# Reading an antibody interface on the UvrC GIY-YIG domain

The target is the GIY-YIG domain of UvrABC system protein C from Synechococcus sp.: AEPGCYLMRDGDDRILYVGKSKTLRSRVRSYFRSRHDLSPRIRLMTRQVCEIEFIVTDSEAEALALESNLIKNHQPHFNV

The starting binder is an antibody Fv: VH: EVTLKESGPALVKPTQTLTLTCTFSGFSLSARGMRAGWIRQPPGKALEWLANIKWNDVKFYNPSLKNRLTISKDTSKNQVVLTMTNMDPVDTATYYCARAEPRYFAVWGQGTMVTVSS VL: DIQMTQSPSSLSASVGDRVTITCLASEDIFLLVAWYQQKPGKAPKLLIYAARTLQSGVPSRFSGSGSGTDYTLTISSLQPEDFATYYCQQTLKYPLTFGGGTKVEIK

Backbone model:
């Protein structure tokens, strides 16, 4: 269990999505399970993923702050 | 169509520095998302990744080679260059350049065999 | 570093056989694996990326599967041109690492 942020990028090095989790690997794995369990939006995103970057943080609070900054700075297409 | 061609010496003496050049045709090294890399293969052995370089000049190196590697690009010549110092007979291999997307290698050069011998 | 353990190291098969090659990653790689084919004296050729996606121009008899740490390449009906060495590669993190290879030989 590792708190932190994850960044999903496409083949053009664009950030598709930024998220946070207290269990980074488990959370990221959920995006790549059976497509019957995934919404059309998530399936469209995961088909484009070519790279996943993990940034481990010391706490959930730090992960939340980092996520906010990453979303503000990068405006990823799949973040609301 | 993207093609890559490696060039460099076929024979290098131990301790010398190897310089290999990869020339791209049909693709710009400045294009967003461009990544290039070098991979080697000793005779009869597995592939070993050496280095990658991105369009924005970010570089990645195999740490097992203890800072012996330098990768660079010359966009005016559409070339990627690998330099490897302090060559040893165990470095005898076929050296490939390849276009990465982003980290898997979709287009490869034909390779150039480099022998390190006294 | 992520170690990729490929098995078997070699196998013998006949034309028409179903062939399965496995690759075990030392940690979860989230489907970020590629498969390559290499014939003697030639550069590797990309077959599959992102565990399951066929590269353009690759015959449909090739397929990829797996999740977590366990990944497979399957050739559903082996053809004469498929006798080659196959490599997996993880693409999750640097240093990029390849499996040791599987040589598929004619029986």
């Amino acid at each position: 269990a590792e708190p932190g942020c994850y960044l999903m990028r496409d083949g053009d090095d664009r950030i598709l999505y930024v998220g946070k989790s207290k269990t980074l690997r488990s959370r990221v794995r959920s995006y790549f399970r059976s497509r019957h369990d995934l919404s059309p939006r998530i399936r469209l995103m995961t088909r484009q993923v070519c790279e996943i970057e993990f940034i481990v943080t010391d706490s959930e609070a730090e992960a939340l702050a980092l996520e906010s900054n990453l979303i503000k700075n990068h405006q990823p297409h799949f973040n609301v | 169509e993207v093609t890559l061609k490696e060039s460099g010496p076929a024979l290098v003496k131990p301790t010398q520095t190897l310089t290999l050049t990869c020339t791209f045709s049909g693709f710009s090294l400045s294009a967003r998302g461009m990544r290039a890399g070098w991979i080697r293969q000793p005779p009869g052995k597995a592939l070993e990744w050496l280095a990658n370089i991105k369009w924005n000049d970010v570089k990645f190196y195999n740490p097992s080679l203890k800072n012996r590697l330098t990768i660079s690009k010359d966009t005016s010549k559409n070339q990627v260059v690998l330099t490897m110092t302090n060559m040893d007979p165990v470095d005898t291999a076929t050296y490939y350049c390849a276009r990465a997307e982003p980290r898997y290698f979709a287009v490869w050069g034909q390779g150039t065999m480099v022998t390190v011998s006294s | 570093d992520i170690q990729m353990t490929q098995s078997p190291s070699s196998l013998s098969a006949s034309v028409g056989d179903r062939v399965t090659i496995t690759c075990l990653a030392s940690e979860d790689i989230f489907l970020l694996v590629a498969w390559y084919q290499q014939k003697p004296g030639k550069a590797p050729k990309l077959l599959i990326y992102a565990a399951r996606t066929l590269q353009s121009g690759v015959p449909s008899r090739f397929s990829g599967s797996g999740s977590g740490t366990d990944y497979t390449l399957t050739i559903s009906s082996l053809q004469p041109e498929d006798f080659a060495t196959y490599y997996c590669q993880q693409t999750l993190k640097y240093p990029l690492t390849f499996g040791g290879g599987t040589k598929v030989e004619i029986k």

The site on the target spans strands (R9, C50 to F54), loops (G11 to D13, V49) and helices (R25, V28, R29, F32, R47). HC and LC mark the binder's heavy and light chains, each numbered sequentially rather than by an antibody scheme.

All structures and outcomes here come from computation, not experiment. Each mutant is made from and compared with the parent sequence, meaning the best design so far.

## The heavy-chain loops

Does HC F60->A affect how the binder binds the target?

Result: It doesn't appear to; predicted binding is about the same. Neither side chain at this CDR-H2 position makes lasting contact with the target, so the ring seems dispensable. The parent sequence keeps phenylalanine.

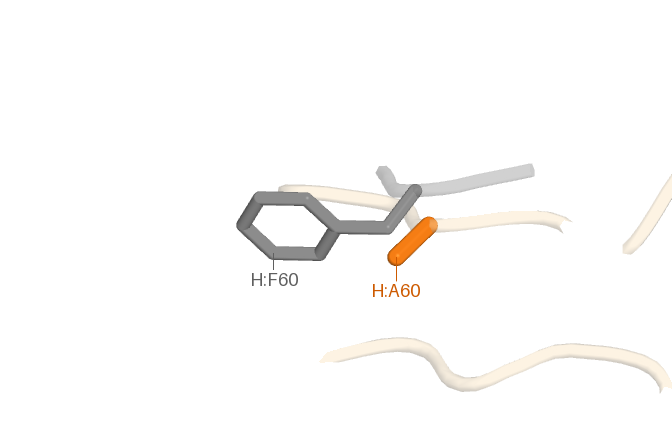
HC F60->A is shown with the old side chain gray and the new one orange; target residues, blue in these close-ups, are too distant to appear here. In every panel, a dashed line is a polar contact in that particular model; only those that persist from model to model count as bonds in the text.

What is your verdict on HC E101->K: tighter, looser or the same binding?

Result: Tighter, by prediction. The CDR-H3 glutamate has no regular partner, whereas lysine forms a salt bridge with target D12. A positive charge plausibly suits this acidic loop better than a negative one. Nearby, HC P102 gains packing against target E51 and HC Y104 against target C50, although HC K54 loses its bridge to target D13. The mutation is carried forward.

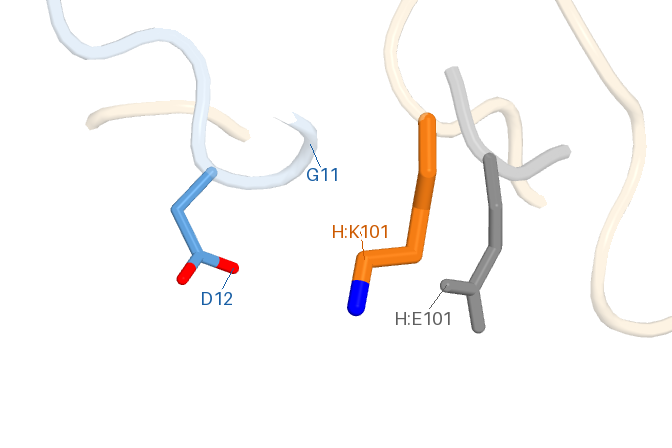
HC E101->K is shown with target G11 and D12.

## The two CDR3 loops

True or false: would LC K93->D boost the binder's affinity?

Result: True, predicted affinity goes up. The CDR-L3 lysine sits near target R25, positive against positive, and aspartate turns that pairing into a salt bridge. Relief of the repulsion may matter more than the bridge itself. LC D93 joins the parent sequence.

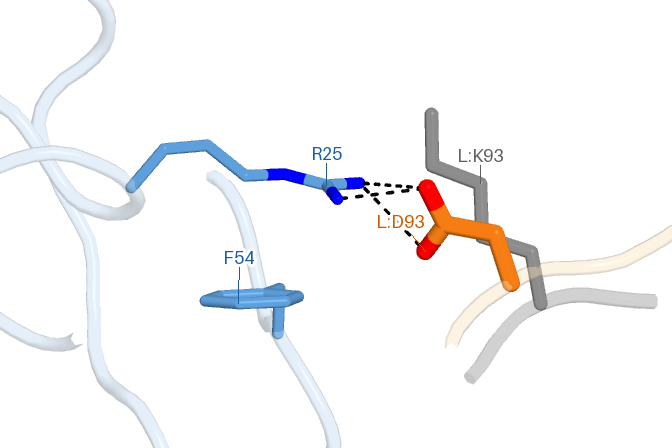
LC K93->D is shown with target R25 and F54.

Is HC P102->G harmful or helpful?

Result: Harmful, according to the prediction. Proline in CDR-H3 rests against target C50 and E51. Glycine gives up this packing for a backbone-to-backbone hydrogen bond with target G11, and the bridge from LC D93 to target R25 also disappears. Contacts gained elsewhere apparently do not make up for the missing side chain, and proline stays.

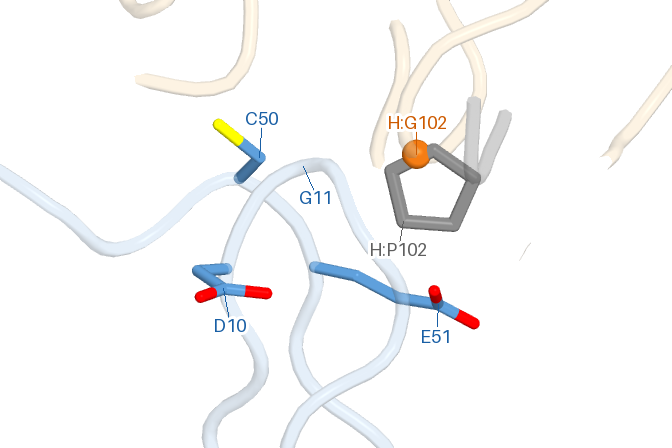
HC P102->G is shown with target D10, G11, C50 and E51.

Suppose HC K101->E were present. Would the antibody become a poorer binder?

Result: Yes, it is predicted to be a far poorer one. This reversal removes the salt bridge to target D12 and leaves glutamate unpaired. HC K54 regains its bridge to target D13, but that seems a poor substitute. The parent sequence retains lysine.

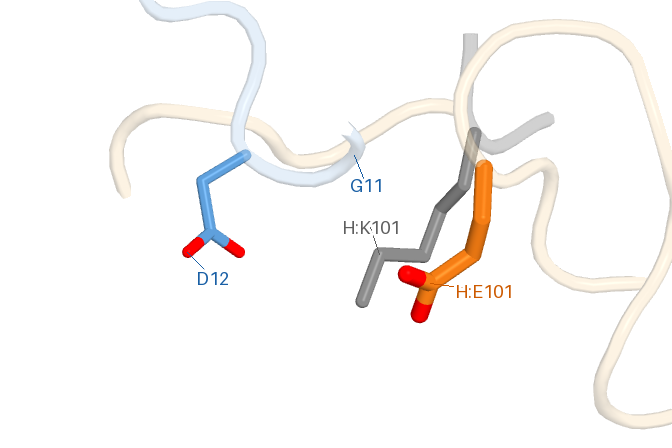
HC K101->E is shown with target G11 and D12.

## Charged positions across both chains

If your budget covers only mutants that improve binding, does LC R52->W qualify?

Result: It doesn't; computed binding is flat. The CDR-L2 arginine lies near the target's R35, and tryptophan trades that like-charge pairing for packing against target R47. The exchange looks favorable, so the contacts do not explain the lack of gain. It is not adopted.

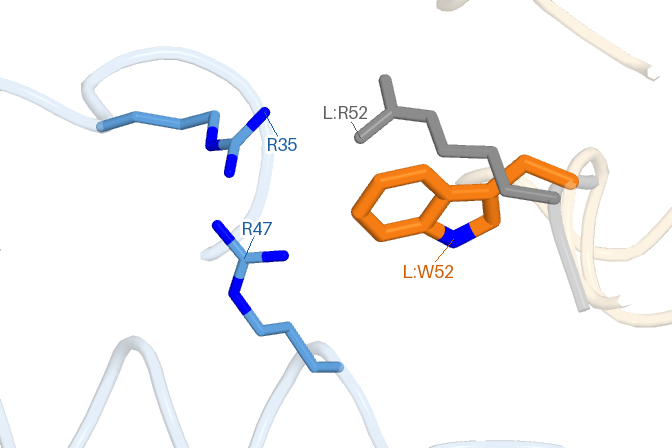
LC R52->W is shown with target R35 and R47.

Does HC R35->Q make a difference to binding?

Result: It seems to: modelled binding weakens. This CDR-H1 arginine bridges to both D13 and E51 of the target, which apparently outweighs its closeness to the positive target R9. Neutral glutamine holds neither partner, and LC D93 also loses its bridge to target R25. Arginine is retained.

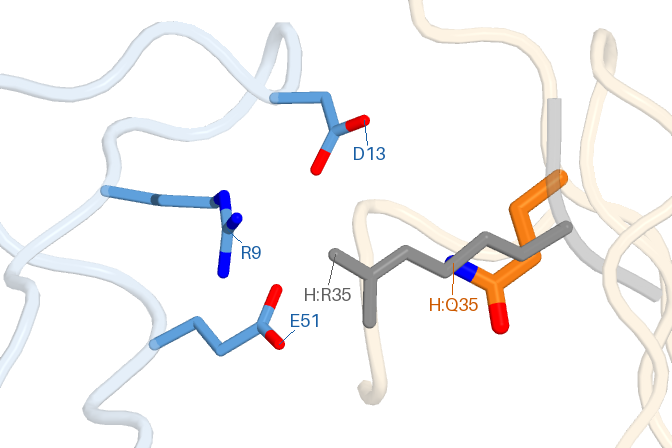
HC R35->Q is shown with target R9, D13 and E51.

Is binding tighter, looser or the same with LC D93->N?

Result: About the same, as predicted from the model. Asparagine replaces the salt bridge to target R25 with a hydrogen bond. Since a neutral partner does as well, the earlier gain here probably owes much to removing lysine. The parent sequence keeps aspartate.

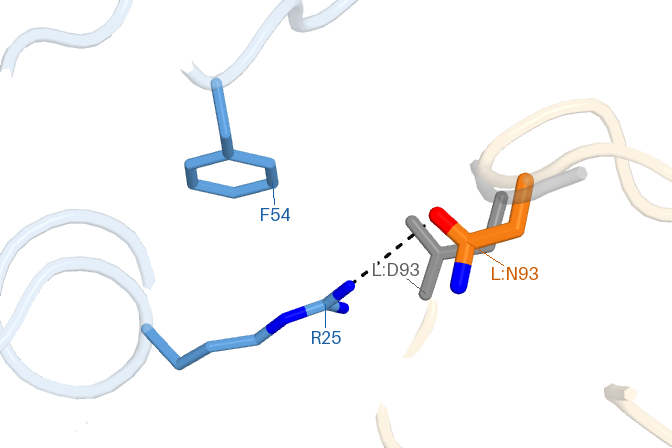
LC D93->N is shown with target R25 and F54.

True or false: would HC R35->D / LC R52->Q / LC D93->G raise affinity?

Result: False; predicted affinity falls steeply. None of the new residues holds a contact with the target. The bridges from HC R35 to target D13 and E51 vanish, as do the bridge from LC D93 to target R25 and the packing of HC P102 against target C50. Removing the like-charge pairing of LC R52 with target R35 does not rescue the mutant. Losing HC R35 probably contributes, given the glutamine result, but the blame cannot be apportioned. All three mutations are dropped.

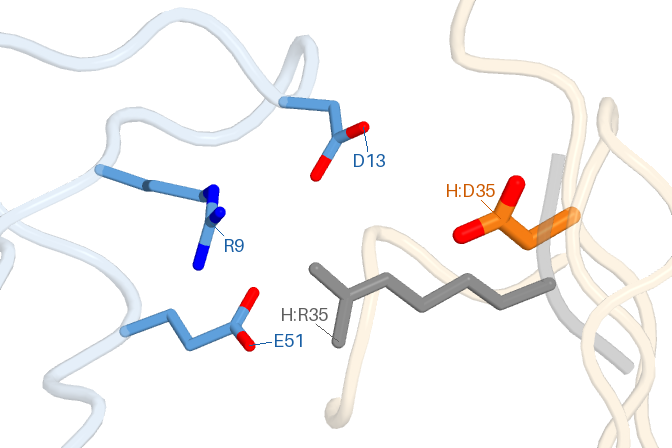
HC R35->D is shown with target R9, D13 and E51.

## CDR-L1 and its surroundings

Would LC F30->Y help or harm?

Result: It apparently harms, with weaker predicted binding. Both rings lie against target V28, R29, F32 and I52, so the contacts alone give no explanation. One possibility is that tyrosine's hydroxyl fits poorly on this largely nonpolar patch. The parent sequence is unchanged.

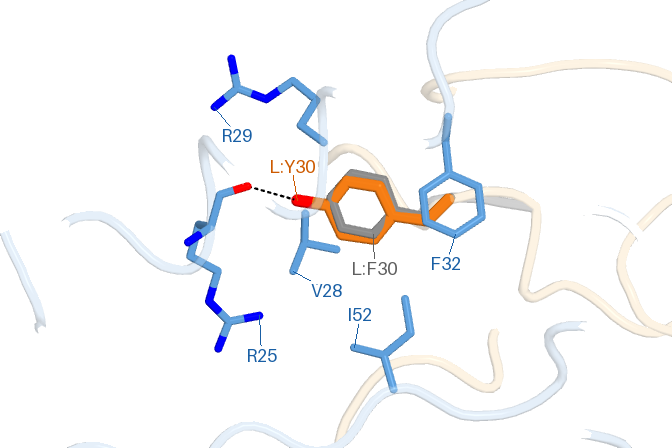
LC F30->Y is shown with target R25, V28, R29, F32 and I52.

Suppose the antibody carried HC Y104->T / LC L32->F. Would it bind more poorly?

Result: Yes, much more poorly in the prediction. Threonine loses the tyrosine's contact with target C50. The LC leucine fits against target V49, C50 and I52, while the bulkier phenylalanine meets target F32 and I52. The bridge from HC K101 to target D12 also breaks. Disrupted packing around target C50 is a plausible cause, though neither mutation is tested alone. Neither is kept.

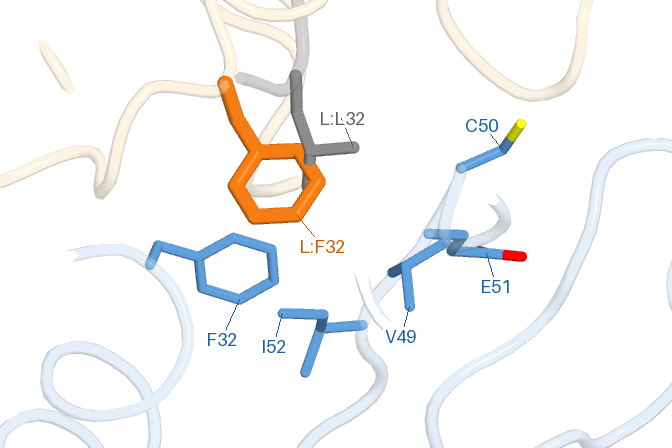
LC L32->F is shown with target F32, V49, C50, E51 and I52.

You can afford only mutants that improve binding. Does LC F30->M / LC T53->N make the cut?

Result: It does; computed binding goes up. Methionine covers the same target residues as phenylalanine: V28, R29, F32 and I52. In CDR-L2, asparagine just grazes target R47, where threonine has no consistent contact, and LC D28 gains packing against target R29. Flexible methionine may fit the patch better than a rigid ring, but the gain belongs to the pair. Both enter the parent sequence.

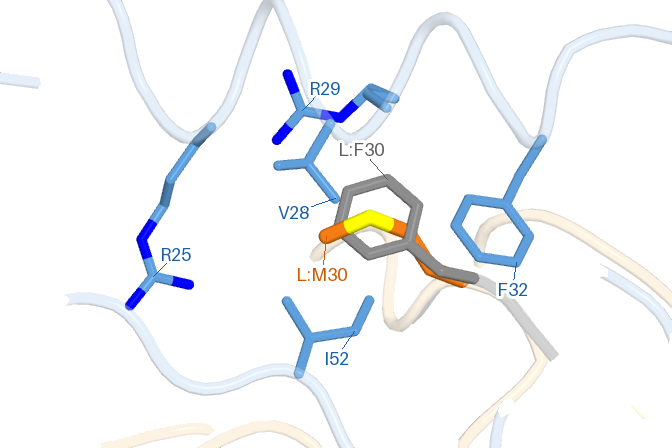
LC F30->M is shown with target R25, V28, R29, F32 and I52.

## CDR-H1 and CDR-H3

Does HC G33->R alter binding?

Result: It doesn't appear to; the prediction stays about level. Glycine only brushes target D13. Arginine lies against that residue and hydrogen-bonds to the backbone of target D12, but it also approaches the positive target R14. These effects may cancel, and the mutant is set aside.

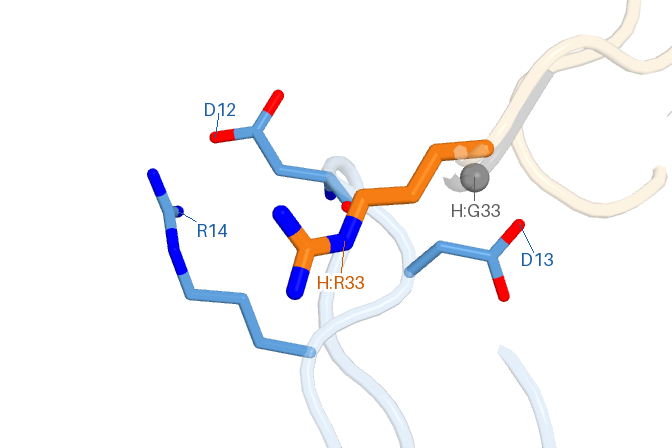
HC G33->R is shown with target D12, D13 and R14.

How would you call HC R103->Y: tighter, looser or the same?

Result: Far looser, by prediction. Both side chains lie against target E51, but tyrosine offers a hydrogen bond where arginine makes a salt bridge. The size of the loss suggests that charge matters here, in contrast to LC position 93, where a hydrogen bond suffices. Arginine stays.

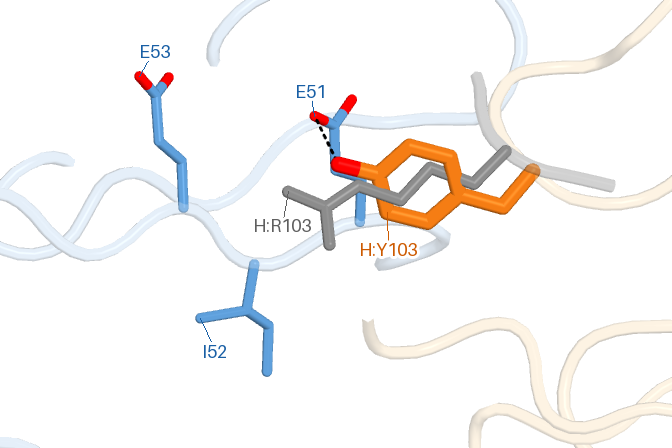
HC R103->Y is shown with target E51, I52 and E53.

True or false: would HC A31->T / HC G33->R / HC P102->A increase affinity?

Result: True, expected affinity rises, although the contacts do not show why. HC position 31 has no stable target contact before or after, and arginine at HC position 33 now only skims target D13, as glycine does. Alanine preserves proline's packing against target C50 and E51. HC G33->R alone makes little difference and the others are untested singly, so no one mutation earns the credit. All three are kept.

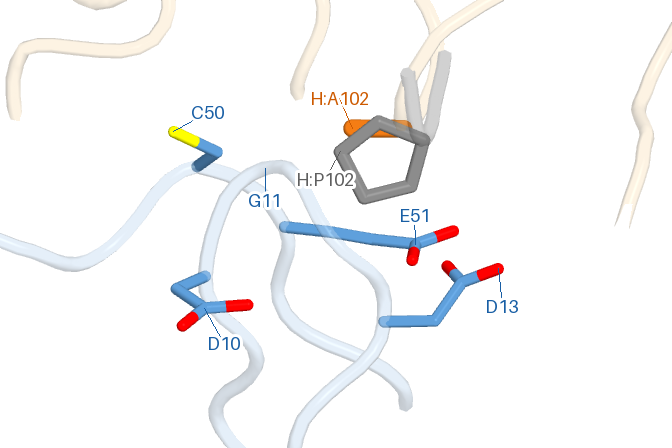
HC P102->A is shown with target D10, G11, D13, C50 and E51.

## The whole interface

The best design carries HC A31->T / G33->R / E101->K / P102->A and LC F30->M / T53->N / K93->D. Its interface is confidently modelled, and it is predicted to bind far better than the starting antibody.

Its sequence is: VH: EVTLKESGPALVKPTQTLTLTCTFSGFSLSTRRMRAGWIRQPPGKALEWLANIKWNDVKFYNPSLKNRLTISKDTSKNQVVLTMTNMDPVDTATYYCARAKARYFAVWGQGTMVTVSS VL: DIQMTQSPSSLSASVGDRVTITCLASEDIMLLVAWYQQKPGKAPKLLIYAARNLQSGVPSRFSGSGSGTDYTLTISSLQPEDFATYYCQQTLDYPLTFGGGTKVEIK

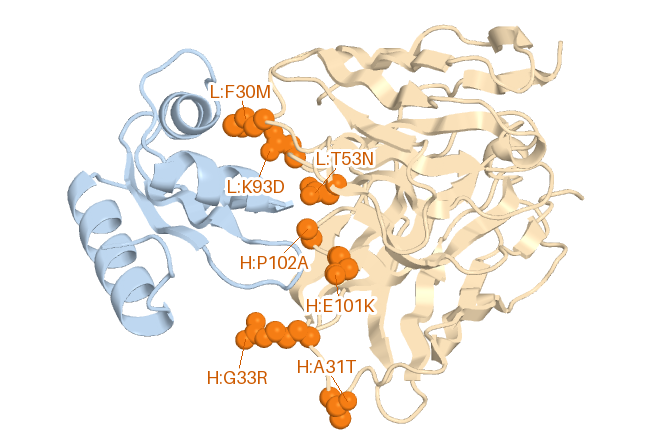
The final complex is shown with the target pale blue, the binder pale orange and the side chains that differ from the start as orange spheres.

The predictions favor positive side chains opposite the target's acidic residues: HC R35 for D13 and E51, HC K101 for D12, and HC R103 for E51. Opposite target R25, they favor an acidic or neutral hydrogen-bond acceptor at LC position 93, either aspartate or asparagine.

They also favor well-fitted nonpolar packing. LC M30, introduced together with LC N53, covers target V28, R29, F32 and I52. LC L32 and HC Y104 meet target C50, as does HC position 102, where a compact alanine or proline keeps a contact that glycine loses.

The changes to avoid, on these predictions, are neutralizing or reversing those heavy-chain charges, placing lysine at LC position 93, tyrosine at LC position 30 or glycine at HC position 102, and combining HC Y104->T with LC L32->F.